Tuning an antibody against a helix-hairpin-helix protein

The target is a helix-hairpin-helix domain-containing protein from Phenylobacterium: MVDLNSASLDELQTLPGVDLRTAYDLLLWRPYLTWDEVGFVPGFDGPRVTELQSAGAAVGLPREPSWLVAERREA

The starting antibody Fv, with heavy (H:) and light (L:) chains each numbered sequentially: VH: QVQLVQSGAEVKKPGASVKVSCKAFGYSFLYLYIHWVRQAPGQGLEWVGWIYISSGNTNYAQKFQGRVTMTRDTSISTAYMELSRLRSDDTAVYYCARSYPSLQTPHIWGQGTMVTVSS VL: DIQMTQSPSSVSASVGDRVTIACRASESVGDDLNWYQQRPGKAPQLLIYAASMLKSGVPSRFSGSGSGTDFTLTINSLQPEDFATYYCQQNYETPYTFGGGTKLEIK

The two are predicted to dock like this:
Amino acid sequence: MVDLNSASLDELQTLPGVDLRTAYDLLLWRPYLTWDEVGFVPGFDGPRVTELQSAGAAVGLPREPSWLVAERREA
Amino acid sequence: QVQLVQSGAEVKKPGASVKVSCKAFGYSFLYLYIHWVRQAPGQGLEWVGWIYISSGNTNYAQKFQGRVTMTRDTSISTAYMELSRLRSDDTAVYYCARSYPSLQTPHIWGQGTMVTVSS
Amino acid sequence: DIQMTQSPSSVSASVGDRVTIACRASESVGDDLNWYQQRPGKAPQLLIYAASMLKSGVPSRFSGSGSGTDFTLTINSLQPEDFATYYCQQNYETPYTFGGGTKLEIK
């Protein structure tokens, strides 16, 4: 199960059609509260969102980050 | 669509304060950083600071410490930037932009609010 | 504060040309470097983030390279719509400072 709000770049790339550039766009457009919101990401049309769901992607609740993470790029 | 819509242009006298609003549409507001960036006429972009909407915690560039206050009202999905003791060199377009904590890259920008400070 | 130095401050080029714009950080910012395009009267638009990641929807003629302190933005086949000012920004540590900008004029 790959959670779109918390998965690492490596974990995101296990999803079908998600290469490094696409994984970065998924990070850029976070957070997602619904599957409809994943469709805001350019290139994520209905069939592609359905493919992610079928592959075991999840939309979990966003987590509260620490202030130190906010001041530095996430590792 | 996902967008940020800012309040209208302001004309102020030196010594006054201005409060610019930035309303978020089409996306969750609570988990965002809202950055404020200004641009004086004919000049480059200058980062003013950010507010994390959930906590209300802020980070201001040192140049603006003591003059800027960033707040939000989560019930109307709106962030605010207030700048006090205005001077003529505060004349600029003020932009808001959003990011999420996992990647601090402002990628959705408001349309900008022109603030003119003149005597 | 990390200072971002952009060069050149302006460039005039023809359609079809290859244009490069440099950005130097006063200390290492790793890959935490963004490039924006700003058209007159408009808000900045993100082109490239994480030094080299092309935002979806941005034409492939744009590319970014570099790491640490030295970065470049390249436009490989300049088009009329590329007339704009370009800014780099580091997001390694606050304040998230911008370069001074490069105005690209197309003949």

All structures and outcomes here are computed predictions, untested by experiment.

The first trial makes H:Pro101Ser in CDR-H3, and predicted affinity increases. Proline rests against target Pro65, which serine only grazes. However, H:Tyr33 now meets Pro65, H:Tyr31 reaches target Leu33, and H:Tyr100 hydrogen-bonds to the backbone of target Arg63. Although two light-chain contacts fade, removing the rigid proline may let the heavy-chain loops settle better. This variant becomes the incumbent, the best design so far.

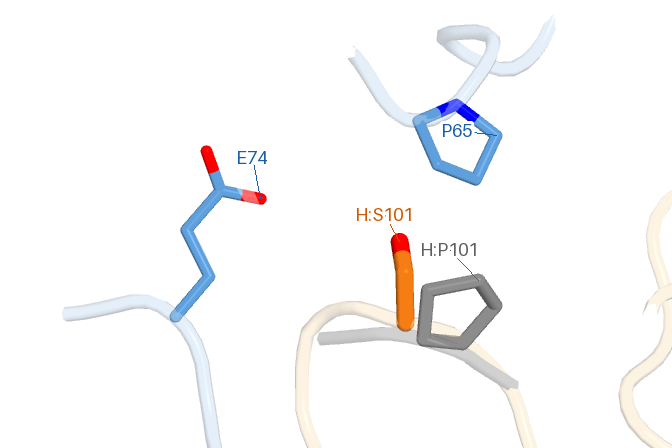
H:Pro101Ser near target Pro65 and Glu74, with the old side chain gray, the new one orange and target residues blue. Throughout, dashed lines are the polar contacts of just the one model drawn; the discussion ignores those that don't recur across predictions.

Next, H:Tyr27Leu in CDR-H1 is paired with L:Ser56Arg in CDR-L2, and predicted affinity holds steady. Leucine gives up tyrosine's hydrogen bonds to the target backbone and its packing against target Pro31 and Phe40. Arginine adds a salt bridge to target Asp25 and a hydrogen bond to Thr22. Gains and losses may cancel, or both may be minor. Neither mutation is kept.

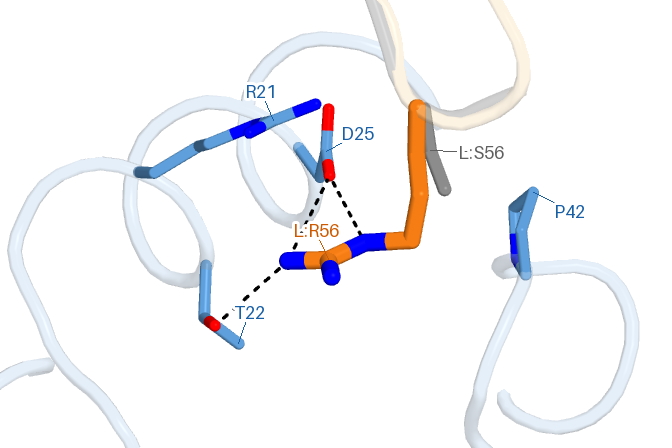
L:Ser56Arg with target Arg21, Thr22, Asp25 and Pro42.

Combining H:Arg98Thr in CDR-H3 with L:Met53Leu in CDR-L2 sharply decreases predicted affinity. In the incumbent, the arginine hydrogen-bonds to the backbone of target Arg30, and the methionine lies against target Tyr24. The variant cannot be placed reliably, so its contacts are unknown. Threonine is probably too short to replace arginine's bond, but the trial does not separate the two mutations.

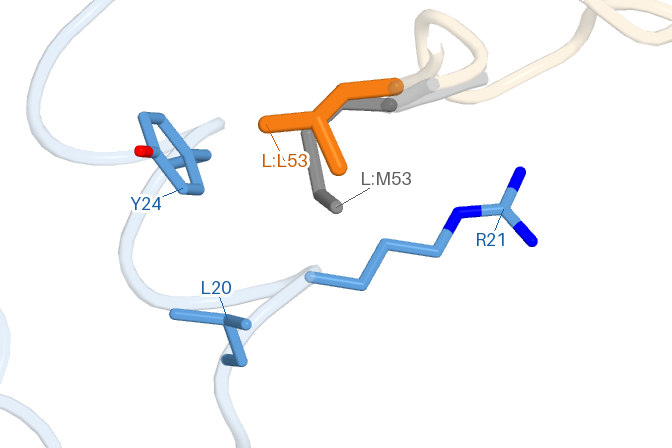
L:Met53Leu beside target Leu20, Arg21 and Tyr24.

L:Ser56Glu alone leaves predicted affinity about the same. Like serine, glutamate touches target Pro42. It also forms a salt bridge with target Arg21, but sits near the negatively charged Asp25, so repulsion plausibly offsets attraction. Serine stays.

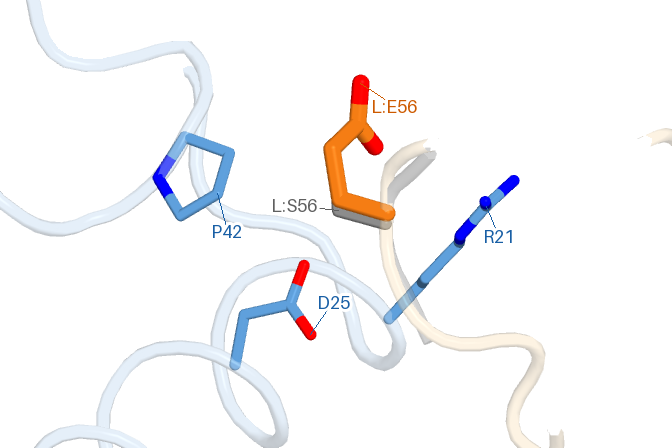
L:Ser56Glu among target Arg21, Asp25 and Pro42.

With the framework mutation L:Tyr49Val, predicted affinity decreases. Tyrosine lies against target Tyr24 and Leu28 while hydrogen-bonding to the Asp25 side chain and the backbone of Tyr24 and Asp25. Valine keeps the nonpolar contacts but has no hydroxyl, and CDR-H3 contacts rearrange too. This site seems to reward a side chain that supplies both packing and polar bonds, and the incumbent retains its tyrosine.

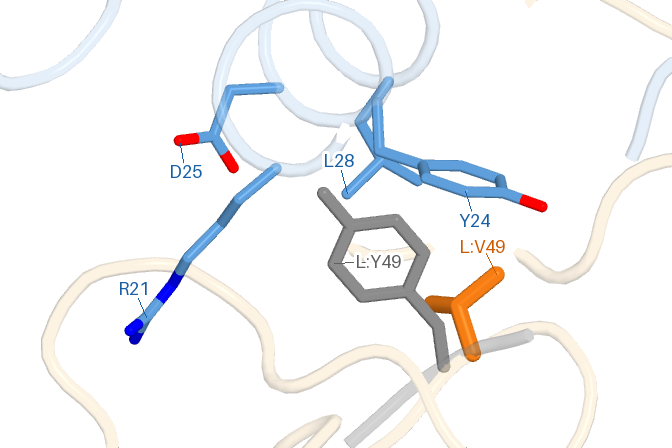
L:Tyr49Val facing target Arg21, Tyr24, Asp25 and Leu28.

H:Leu32Val in CDR-H1 makes no appreciable difference to predicted affinity. Either side chain meets target Pro31, suggesting that a smaller hydrophobic group suffices, although the neighbors H:Tyr27 and H:Tyr33 each lose a contact. The mutation is set aside.

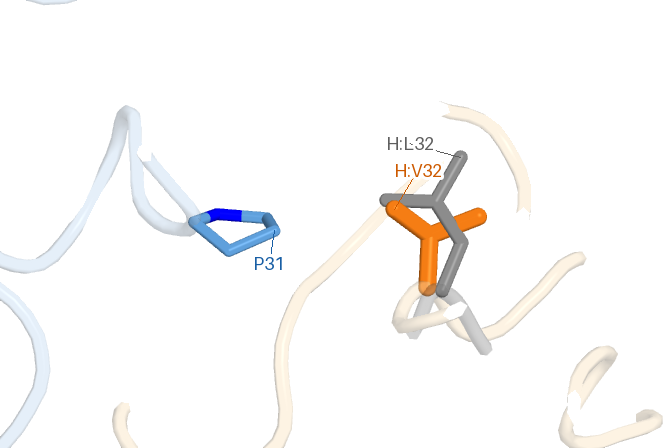
H:Leu32Val next to target Pro31.

After H:Asn59Tyr in CDR-H2, predicted affinity is again essentially unchanged. Asparagine has no lasting contact with the target, and the larger tyrosine only skims target Glu74, while H:Leu32 loses touch with target Pro31. An aromatic ring apparently adds little without a surface to lie on. The incumbent stands.

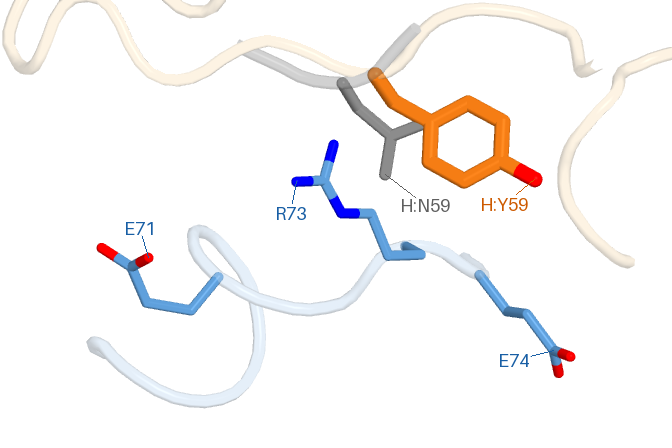
H:Asn59Tyr near target Glu71, Arg73 and Glu74.

Two CDR-H1 mutations, H:Ser28Arg and H:Tyr31Trp, together decrease predicted affinity. Arginine touches target Leu33 as serine does, gaining no salt bridge. Tryptophan keeps tyrosine's contacts with target Leu33 and Pro62 but loses Pro31. The bulkier pair may fit this surface less well, despite added light-chain contacts, though neither mutation can be blamed individually. Both are dropped.

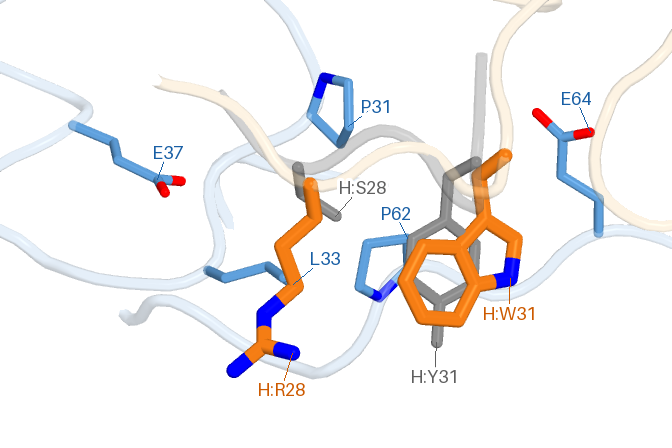
H:Ser28Arg and H:Tyr31Trp with target Pro31, Leu33, Glu37, Pro62 and Glu64.

When CDR-H3 receives H:Tyr100Phe and H:Thr105Ala, predicted affinity decreases steeply. The incumbent's tyrosine contacts target Arg30, Pro31 and Pro62 and bonds to the Arg63 backbone, while its threonine touches target Leu28. Each mutation removes a hydroxyl, and alanine also offers less packing surface. No dependable model of the complex emerges to show which loss matters, and the pair is discarded.

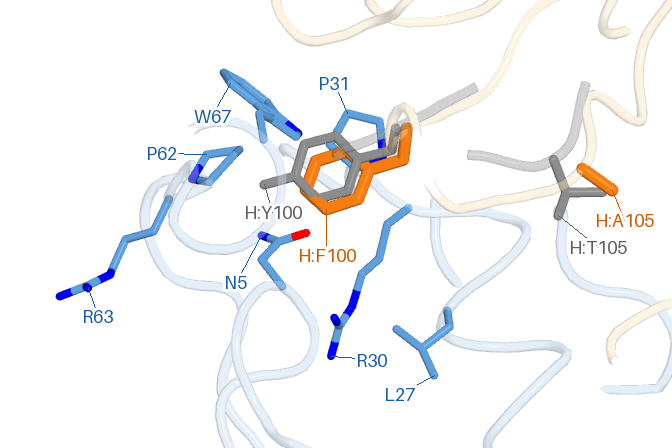
H:Tyr100Phe and H:Thr105Ala amid target residues including Leu27, Arg30, Pro31, Pro62 and Arg63.

Pairing H:Tyr27Met with H:Tyr100Gly greatly increases predicted affinity. Both tyrosines pack against the target and bond to its backbone, whereas their replacements make only glancing contact. The gains appear elsewhere: H:Ser28 hydrogen-bonds to target Glu37, H:Arg98 bonds to the backbone of target Trp29, and H:Ser102 meets target Leu27. Both rings sit against target Pro31, so removing them may relieve crowding and let their neighbors engage. The credit belongs to the pair, which enters the new incumbent.

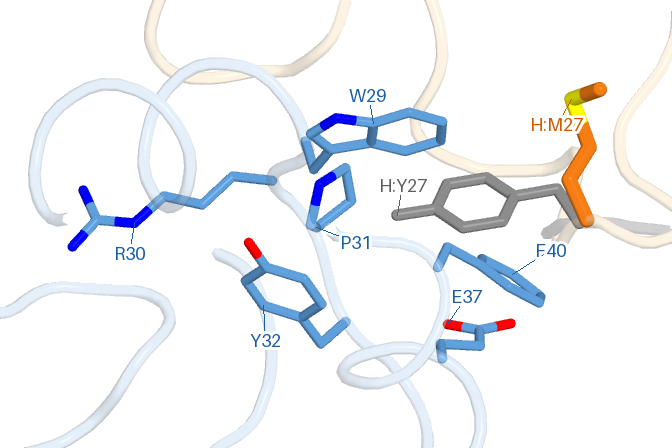
H:Tyr27Met near target Trp29, Pro31, Glu37 and Phe40.

On this background, L:Met53Val leaves predicted affinity level and is not adopted. Valine meets target Tyr24 just as methionine does, so this contact seems not to need a long side chain. That tolerance hints that H:Arg98Thr is the costlier partner of L:Met53Leu in the earlier trial.

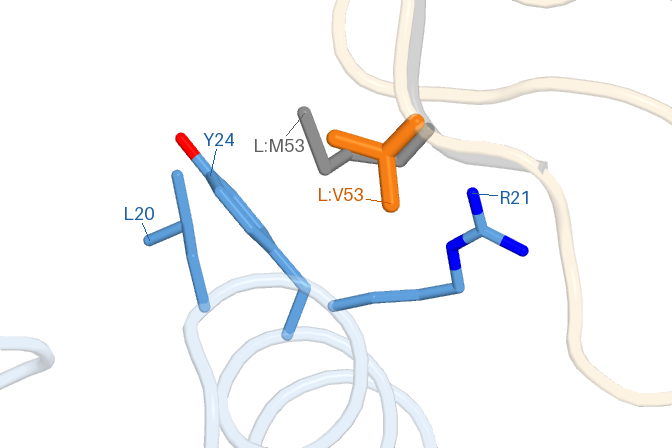
L:Met53Val beside target Leu20, Arg21 and Tyr24.

The next trial joins H:Tyr33Phe in CDR-H1 with L:Ser56Arg, and predicted affinity scarcely moves. Phenylalanine keeps the contact with target Pro65 and adds Trp67 and Leu68. Arginine again pairs with target Asp25 and bonds to Thr22, and now to the Pro42 backbone, but it also approaches the positive Arg21. Repulsion and the cost of shedding water may absorb these gains. The incumbent is unchanged.

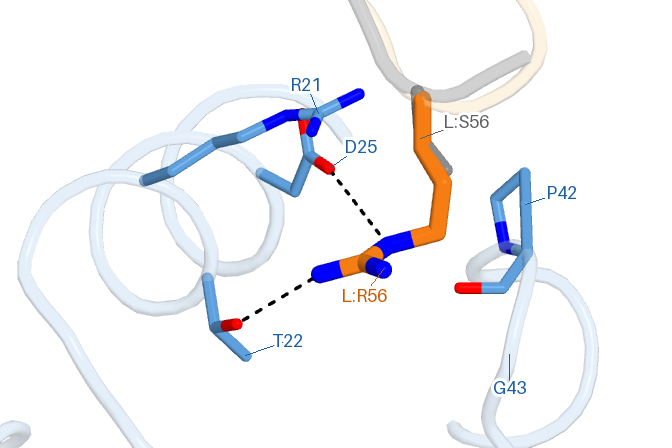
L:Ser56Arg with target Arg21, Thr22, Asp25, Pro42 and Gly43.

H:His107Val in CDR-H3, made together with L:Tyr49Met, decreases predicted affinity. Valine still touches target Leu28 and Trp29, and methionine still touches target Tyr24 and Leu28. However, histidine's hydrogen bond to the Leu28 backbone disappears, as do tyrosine's bonds to Tyr24 and Asp25, and the antibody shifts on the target. These directional bonds probably fix its position in a way that nonpolar contact cannot. Neither mutation is retained.

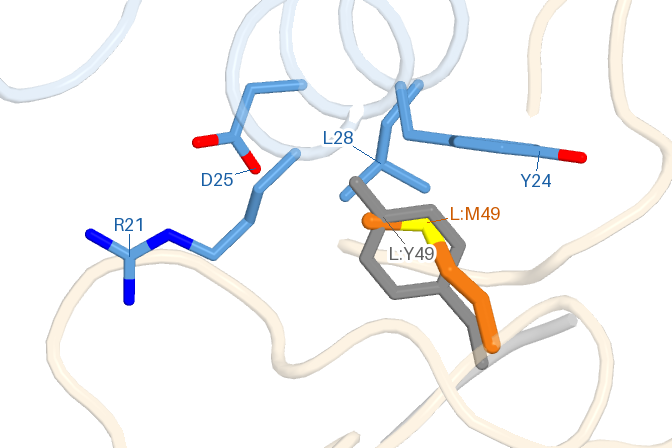
L:Tyr49Met facing target Arg21, Tyr24, Asp25 and Leu28.

With L:Tyr96Phe in CDR-L3, predicted affinity stays much the same. Neither ring makes sustained contact with the target, which likely explains why the hydroxyl is dispensable. The incumbent keeps tyrosine.

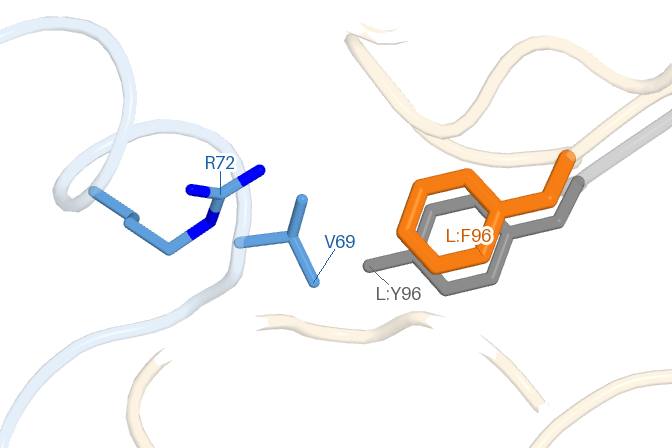
L:Tyr96Phe with target Val69 and Arg72.

H:Gly26Ile in CDR-H1 increases predicted affinity. Glycine hardly reaches target Phe40, whereas isoleucine lays a branched hydrophobic side chain against it. Covering that ring appears to outweigh the loss of a hydrogen bond between H:Ser54 and target Glu64. The mutation is kept.

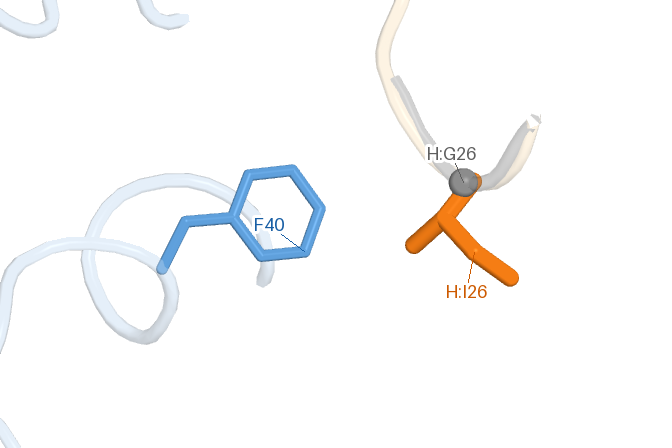
H:Gly26Ile beside target Phe40.

The best design overall carries H:Gly26Ile, H:Tyr27Met, H:Tyr100Gly and H:Pro101Ser. Its interface is modelled with confidence, and its predicted affinity is far above that of the start.

Its sequence is: VH: QVQLVQSGAEVKKPGASVKVSCKAFIMSFLYLYIHWVRQAPGQGLEWVGWIYISSGNTNYAQKFQGRVTMTRDTSISTAYMELSRLRSDDTAVYYCARSGSSLQTPHIWGQGTMVTVSS VL: DIQMTQSPSSVSASVGDRVTIACRASESVGDDLNWYQQRPGKAPQLLIYAASMLKSGVPSRFSGSGSGTDFTLTINSLQPEDFATYYCQQNYETPYTFGGGTKLEIK

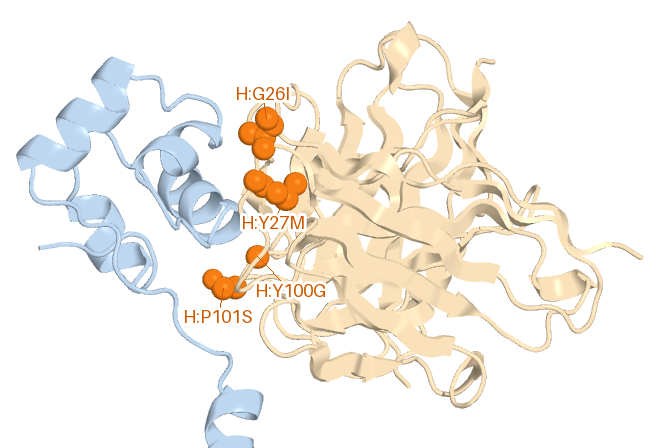
The whole final complex, with the target pale blue, the antibody pale orange and side chains that differ from the start as orange spheres.

The predictions favor a binder that combines packing with hydrogen bonds along the target stretch from Tyr24 to Pro31. H:Arg98, H:His107 and L:Tyr49 bond to its backbone, so these positions appear to need side chains with both reach and a hydrogen-bonding group. Around them, H:Leu103, H:Thr105, H:Ile108 and L:Leu46 cover target Leu27, Leu28 and Trp29. Aromatic residues serve a second patch, with H:Tyr31 on target Pro62, and H:Trp50 and H:Tyr52 on target Trp67.

The models also prefer a hydrophobic side chain at H:26 against target Phe40, serine over proline at H:101, and glycine at H:100 together with methionine at H:27. They argue against replacing the backbone-binding residues with shorter or purely nonpolar ones, and against enlarging H:28 and H:31 together. Little predicted affinity is gained from either charge at L:56, where target Arg21 and Asp25 lie close together, or from the mutations tried at the fringe of the interface.